# Design review: a minibinder against UPF0235 protein DRG82_04145

## The starting interface

The starting design was a helical minibinder of 71 residues, set against the strands and adjoining loops of its target, the bacterial UPF0235 protein DRG82_04145. All structures and binding changes described here came from computational prediction rather than measurement.

Target sequence: MDKEDEKNSIISVKVVPRSSRNQIVADDSEGVWRLKVTSPPVEGKANKAVRQYLAKCLGIAKGRVEIISGEKAKLKSVRIEGLEQKTVKRLLAEHMVKNPEVRSQNPE

Starting binder: NSKGLSLAQRKRIVNIAGKKMALYIKESNDEDLLIIFNAELADHGIDEDEFSLYVKDAKYYIRLYRRLRAQ

Backbone model:
Amino acid sequence: MDKEDEKNSIISVKVVPRSSRNQIVADDSEGVWRLKVTSPPVEGKANKAVRQYLAKCLGIAKGRVEIISGEKAKLKSVRIEGLEQKTVKRLLAEHMVKNPEVRSQNPE
Amino acid sequence: NSKGLSLAQRKRIVNIAGKKMALYIKESNDEDLLIIFNAELADHGIDEDEFSLYVKDAKYYIRLYRRLRAQ
Repeated sequence: MDKEDEKNSIISVKVVPRSSRNQIVADDSEGVWRLKVTSPPVEGKANKAVRQYLAKCLGIAKGRVEIISGEKAKLKSVRIEGLEQKTVKRLLAEHMVKNPEVRSQNPE
Repeated sequence: NSKGLSLAQRKRIVNIAGKKMALYIKESNDEDLLIIFNAELADHGIDEDEFSLYVKDAKYYIRLYRRLRAQ
């Protein structure tokens, strides 16, 4: 019970670099989260941006977000320490609603 | 050697992805394990449109490692 209460979650994210702002969106195809980041597609920088932004969305410390596969690819598997899958999905979905794609800002 | 990966390299990558997936066998359902497997394939240069070629391999590793844990 106690040791099992710290369940970890694995999520799939597809990273889109060079976006106008950081944003998380659900991918239509498989429940893959599309993660738009402002960073360029340079090794390490995109990964740091992904970890930092997901930690912010989930309200957890950056050290609880770990990229475990796909470090060099746009498709990444990410381990979230100590949050259940349903909690992670709920928090990401809530963040997505509060911070929707700002279409009206695209005129620039 | 084409602009892509040889068959031998692909087989090695699939084995690496299977072993990576095994590290999470106890904490992950089959869908999450496939996420790990596919991201590892991508990390080694297998394109997303080719993942379906390796679904049987992923399922084989899942069955193998779950059987070893179920004893």

The binder's second helix formed the center of the interface. Its Asp32, Ile35, Ile36 and Ala39 rested on target strand residues Ile10, Ser12, Ile68, Ser69, Lys76 and Ser77. Its Glu40 hydrogen-bonded to target Ser69, and its Asp43 to the target loop backbone at Glu71 and Lys72.

From the binder's first helix, Lys20, Tyr24 and Glu27 reached the patch around target Ile68 and Arg79. From its third, Glu48 paired with target Lys14, and Phe51 lay against target Leu75. Each candidate mutated the working design, meaning the best binder so far, and was compared with it.

## The second helix and its flanking contacts

Alanine 39 to glutamate with glutamate 48 to aspartate was worth a look, because it greatly impaired predicted binding. Ala39 had nestled against target Ser69, Lys76 and Ser77, and this candidate could not be placed reliably. Crowding by glutamate was plausible, but neither mutation was isolated.

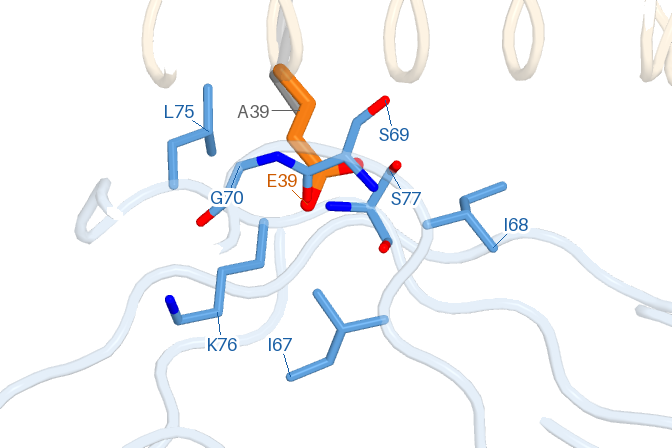
Alanine 39 (gray) to glutamate (orange), overlaid on the earlier pose, with target Ser69, Lys76 and Ser77 (blue). Each close-up shows one of several predicted models, with close polar atoms joined by dashes; the description keeps to bonds found in a majority of the models.

All told, the candidate with glycine 18 to alanine and aspartate 43 to asparagine was predicted to bind more strongly, and became the working design. Position 18 had no lasting target contact either way. Asn43 kept the backbone hydrogen bonds, stopped packing against target Lys72 and added a hydrogen bond to target Glu71, which now lay near the binder's like-charged Glu40. The neutral amide or alanine's preference for helices might have helped.

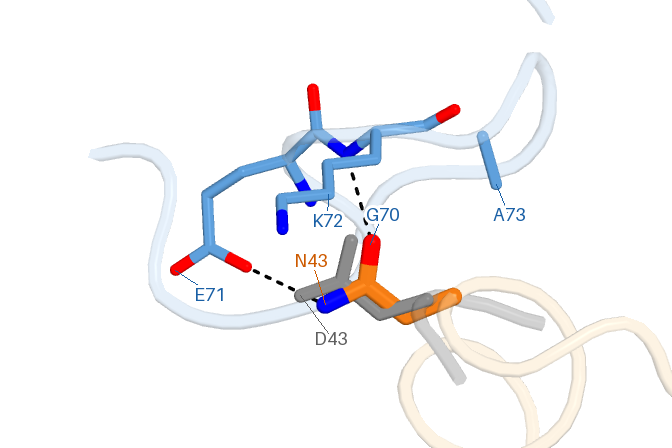
Aspartate 43 to asparagine, beside target Gly70, Glu71 and Lys72.

Asparagine 43 to aspartate plus glutamate 48 to aspartate, against the working design: the predicted advantage went to the working design. Asp43 traded the extra bond to target Glu71 for more loop packing and a backbone bond to target Ala73, while Asp48 still paired with target Lys14. These contacts did not clearly explain the decline.

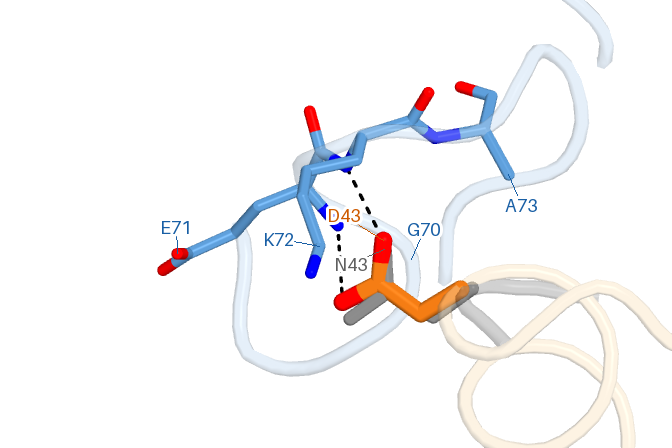
Asparagine 43 to aspartate, with target Gly70 through Ala73.

Tyrosine 24 to phenylalanine deserved a look, because it sharply weakened modelled binding. Tyr24 had leaned on target Ile68, and without its hydroxyl no dependable complex emerged. That hydroxyl had shown no hydrogen bond to the target, so its importance went unexplained.

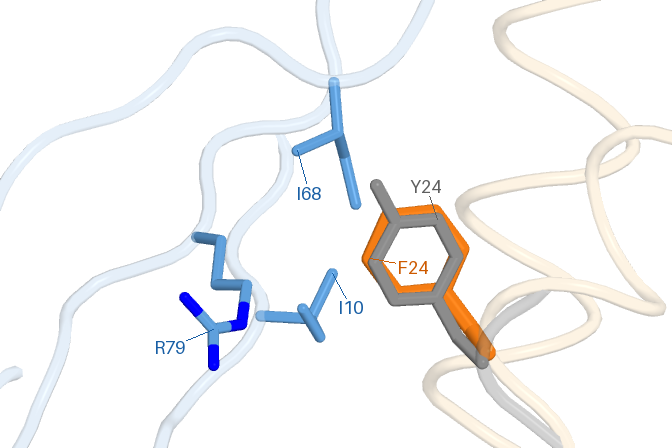
Tyrosine 24 to phenylalanine, overlaid on the earlier pose near target Ile10, Ile68 and Arg79.

Overall, the candidate with aspartate 32 to histidine and alanine 39 to tyrosine was predicted to bind far more weakly. Asp32 had touched target Ile10 and Ala39 had sat close against the strands, but the binder's placement now became uncertain. The tyrosine ring may have lacked room, though histidine could also have contributed.

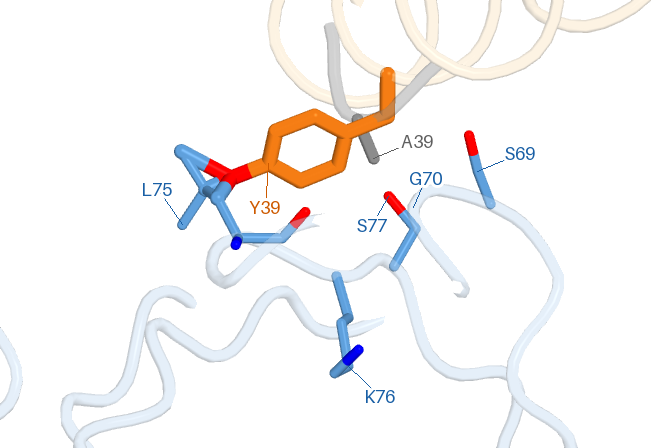
Alanine 39 to tyrosine, with target Ser69, Lys76 and Ser77.

Isoleucine 36 to valine plus alanine 42 to glycine, against the working design: a predicted tie, so neither was kept. The shorter Val36 lost target Ile68 but retained target Ile10 and its backbone bond to target Ser69. Gly42 gave up a glancing contact with target Leu75, while binder Asp32 gained a hydrogen bond to target Gln85.

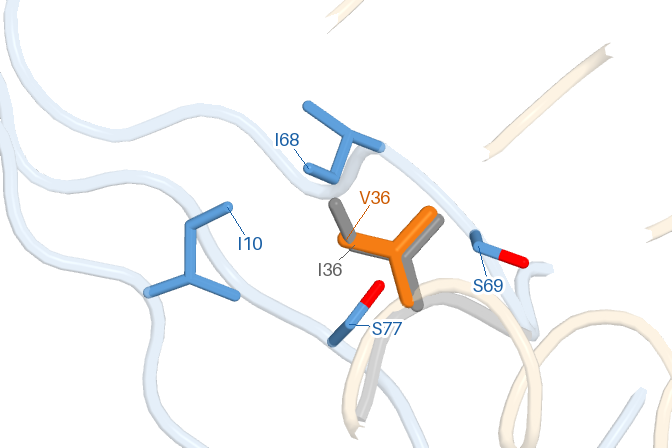
Isoleucine 36 to valine, with target Ile10, Ile68 and Ser69.

Asparagine 43 to histidine merited attention, because it impaired predicted binding. The ring packed more broadly on the target loop and kept the backbone bonds, but lost the additional hydrogen bond to target Glu71. A compact side chain seemed to suit this loop better.

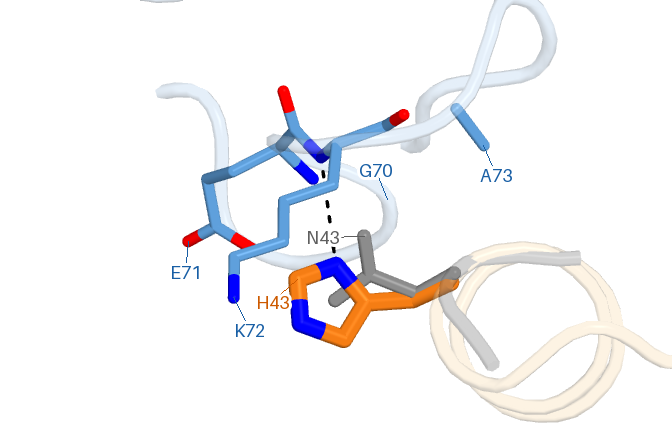
Asparagine 43 to histidine, beside target Gly70, Glu71 and Lys72.

Taken together, alanine 39 to glutamate and glutamate 40 to leucine gave much weaker computed binding, with no reliable docking. Leucine could not reproduce Glu40's side-chain hydrogen bonding to target Ser69, and glutamate again put bulk and charge where alanine had fitted. Either could have been responsible.

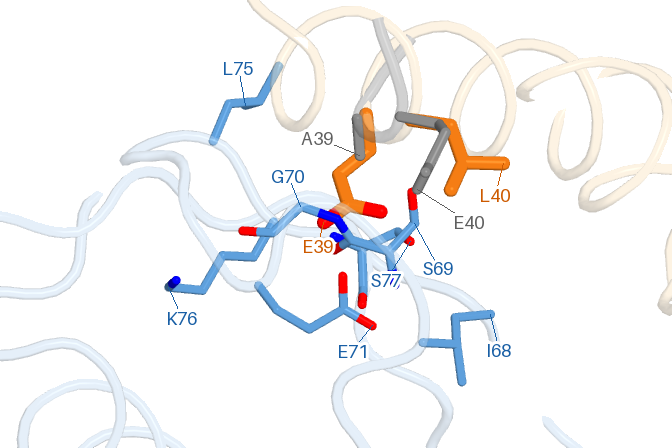
Alanine 39 to glutamate and glutamate 40 to leucine, overlaid on the earlier pose near target Ser69, Glu71 and Ser77.

## Around target Lys14 and the Glu71 loop

Glutamate 48 to lysine, against the working design: a large predicted advantage to the working design. The salt bridge with target Lys14 gave way to neighboring positive charges, suggesting that repulsion had replaced a useful attraction.

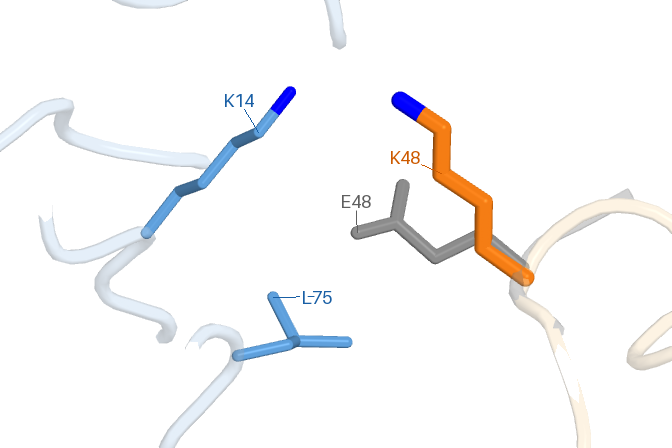
Glutamate 48 to lysine, with target Lys14 and Leu75.

Alanine 42 to valine with asparagine 43 to tryptophan was worth examining, because it severely impaired predicted binding. Ala42 had grazed target Ala73 and Leu75, and Asn43 had held the loop backbone. With both enlarged, the binder found no convincing position, perhaps because the loop could not accommodate them.

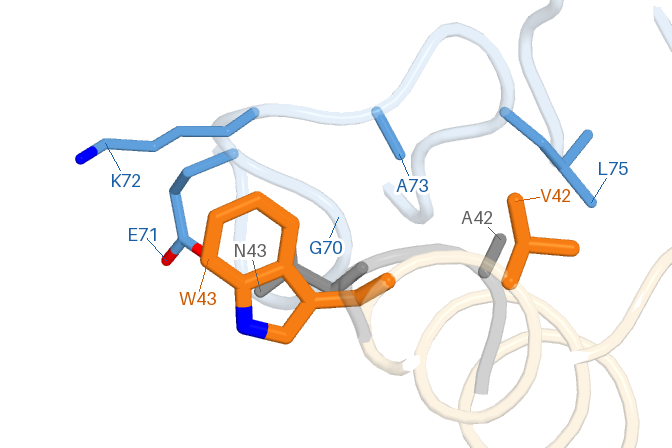
Asparagine 43 to tryptophan and alanine 42 to valine, with target Glu71, Lys72, Ala73 and Leu75.

All told, the candidate with glutamate 40 to lysine and glutamate 48 to asparagine was expected to bind far more weakly. It had no trustworthy placement, although lysine might have complemented target Glu71. Disturbing the hydrogen bonds to target Ser69, removing the charge paired with target Lys14, or both could account for this.

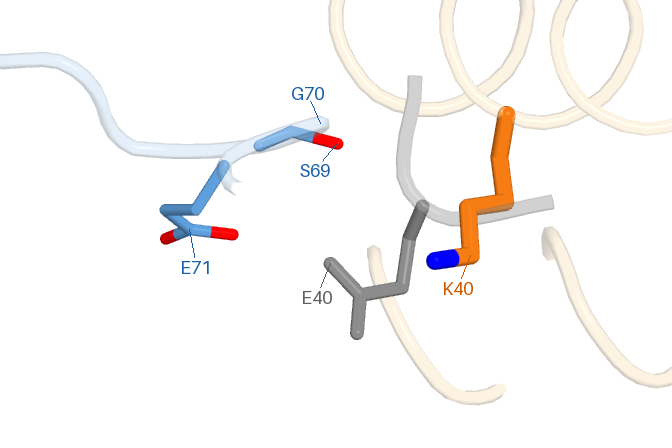
Glutamate 40 to lysine, beside target Ser69, Gly70 and Glu71.

## The binder loop facing target Ile10

Serine 28 to phenylalanine, against the working design: the predicted advantage went to the candidate, which became the new working design. Ser28, in the loop after the first helix, had only brushed target Ile10. Phe28 lay across target Asn8, Ser9, Ile10 and Arg79, probably burying nonpolar surface that serine was too small to cover.

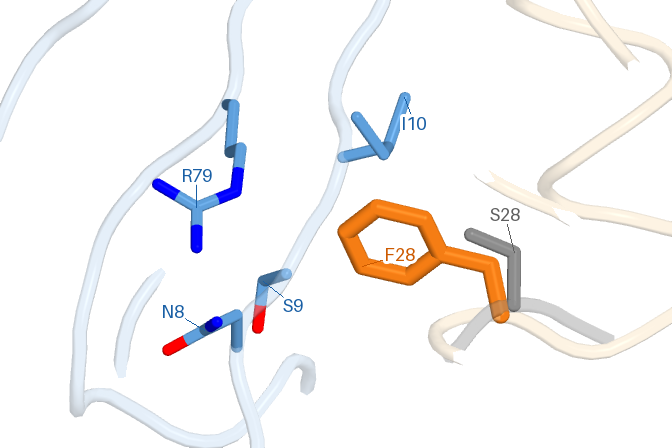
Serine 28 to phenylalanine, with target Asn8, Ser9, Ile10 and Arg79.

## Along the first and second helices

Asparagine 43 to aspartate, now alone, was worth a look, because it left predicted binding about level. Asp43 again exchanged the extra bond to target Glu71 for broader packing and a backbone bond to target Ala73. Binder Glu40 went from hydrogen bonding with target Ser69 to simply touching it. Asn43 stayed, though the tie cast doubt on its share in the earlier gain.

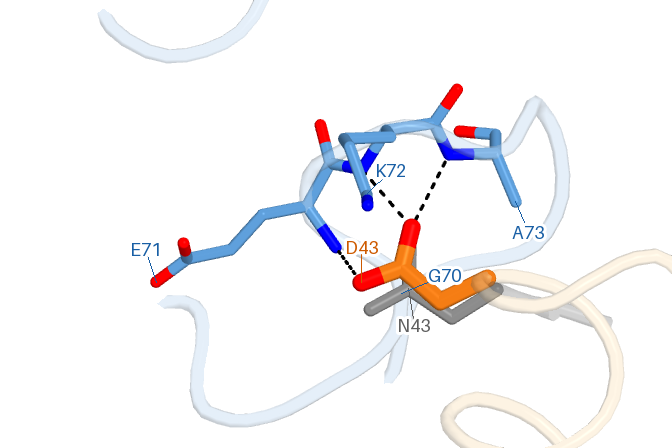
Asparagine 43 to aspartate, beside target Glu71, Lys72 and Ala73.

Overall, the alanine 42 to tyrosine candidate was predicted to bind much more weakly. Where alanine had made only light contact, tyrosine packed against target Ala73, Lys74 and Leu75, but binder Asn43 lost its bonds to the loop backbone. The added packing apparently displaced more valuable interactions.

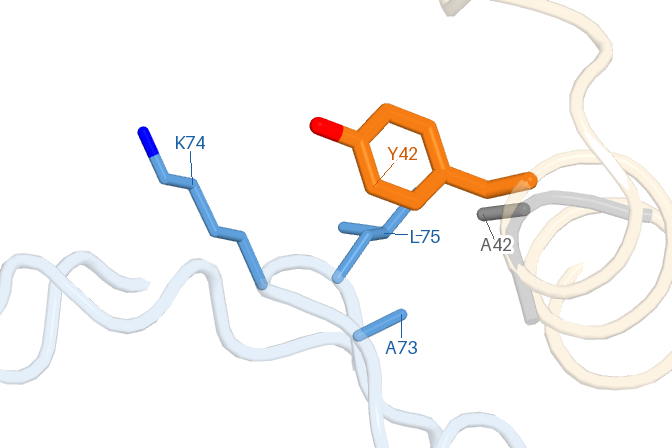
Alanine 42 to tyrosine, with target Ala73, Lys74 and Leu75.

Lysine 20 to aspartate, against the working design: a wide predicted margin for the working design. Lys20 had donated a hydrogen bond to the backbone of target Ile68, which a short, acidic side chain could not do. Asp20 made no persistent contact, and binder Glu40 also lost its bonds to target Ser69.

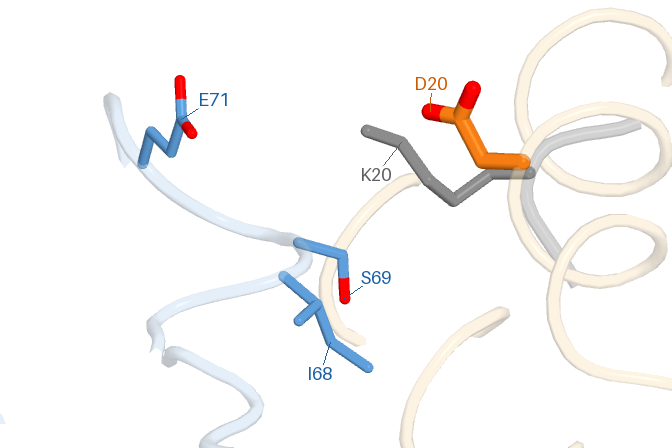
Lysine 20 to aspartate, with target Ile68, Ser69 and Glu71.

Histidine 44 to tyrosine deserved a look, because it did not appreciably move modelled binding. Neither ring engaged the target steadily from this second-helix position, and His44 was retained.

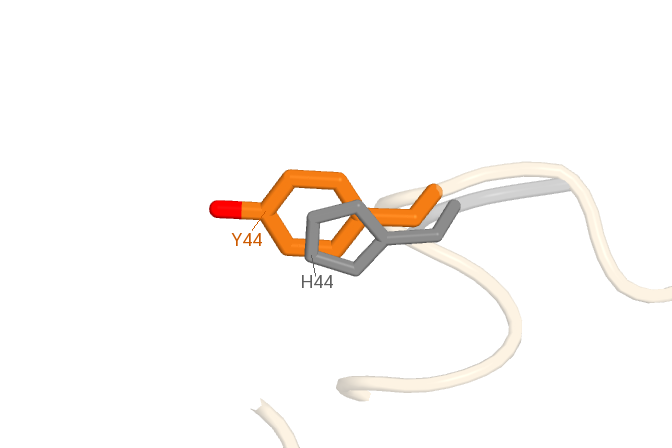
Histidine 44 to tyrosine, with no target residue near enough to draw.

On balance, the glutamate 27 to leucine candidate was predicted to bind more weakly. Glu27 had formed a salt bridge with target Arg79 and a hydrogen bond with target Asn8. Nonpolar leucine merely skimmed both, and binder Phe28 lost its packing against that arginine, suggesting that the glutamate helped position it.

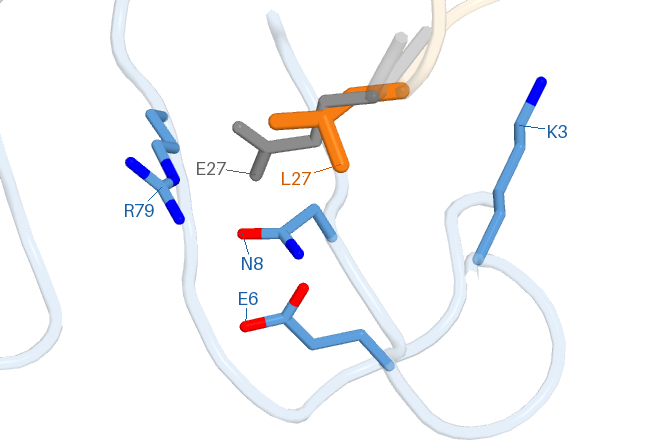
Glutamate 27 to leucine, with target Asn8 and Arg79.

Asparagine 15 to leucine plus asparagine 43 to aspartate, against the working design: a computed tie, and neither was adopted. Position 15 had no stable target contact before or after. Asp43 repeated its broader loop contacts, and binder Glu40 again touched target Ser69 without hydrogen bonding.

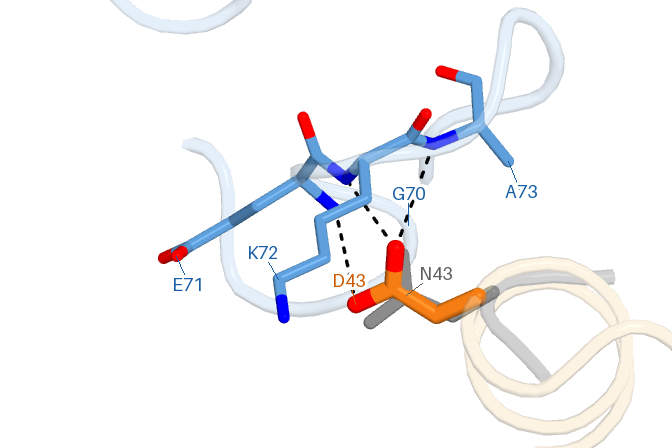
Asparagine 43 to aspartate, alongside target Gly70 through Ala73.

Alanine 39 to valine merited attention, because it greatly reduced predicted binding. Valine kept alanine's contacts and added target Leu75, but binder Ile36 lost its backbone bond to target Ser69. Even this modest enlargement may have wedged the helix away from the strand.

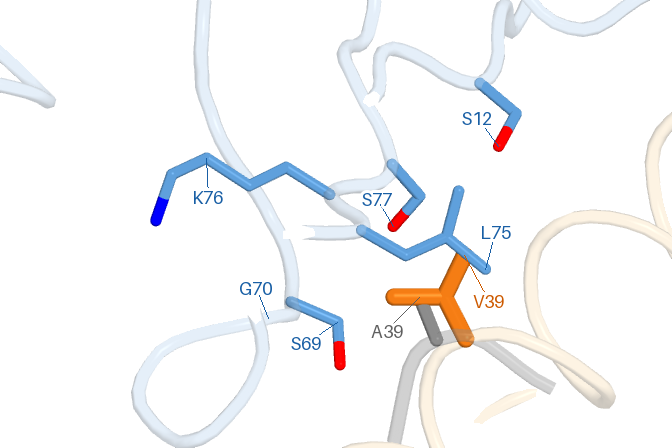
Alanine 39 to valine, with target Ser69, Leu75, Lys76 and Ser77.

## The whole interface

The best design carried glycine 18 to alanine, serine 28 to phenylalanine and aspartate 43 to asparagine. It was predicted to bind far better than the starting design, with a confidently modelled interface.

Final binder: NSKGLSLAQRKRIVNIAAKKMALYIKEFNDEDLLIIFNAELANHGIDEDEFSLYVKDAKYYIRLYRRLRAQ

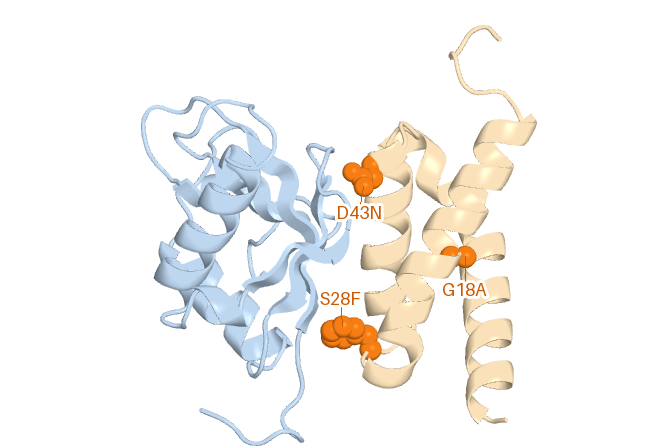
The final complex, with the target pale blue, the binder pale orange and the mutated side chains as orange spheres.

The predictions favored a second helix lying close to the target strands, with hydrophobic side chains at binder positions 35 and 36 and small ones at 39 and 42. They favored asparagine or aspartate at 43 to hydrogen-bond with the loop backbone. Binder Glu40 bonded to target Ser69, but was never mutated alone.

Around that center, they favored binder Lys20 for the backbone of target Ile68, tyrosine at 24, phenylalanine at 28 over target Ile10, and glutamates at 27 and 48 opposite target Arg79 and Lys14. Binder Phe51 covered target Leu75 and, like Ile35, went untested. The predictions argued against enlarging binder positions 39 or 42, placing a ring at 43, removing the hydroxyl at 24, making 27 nonpolar, or reversing the charge at 20 or 48.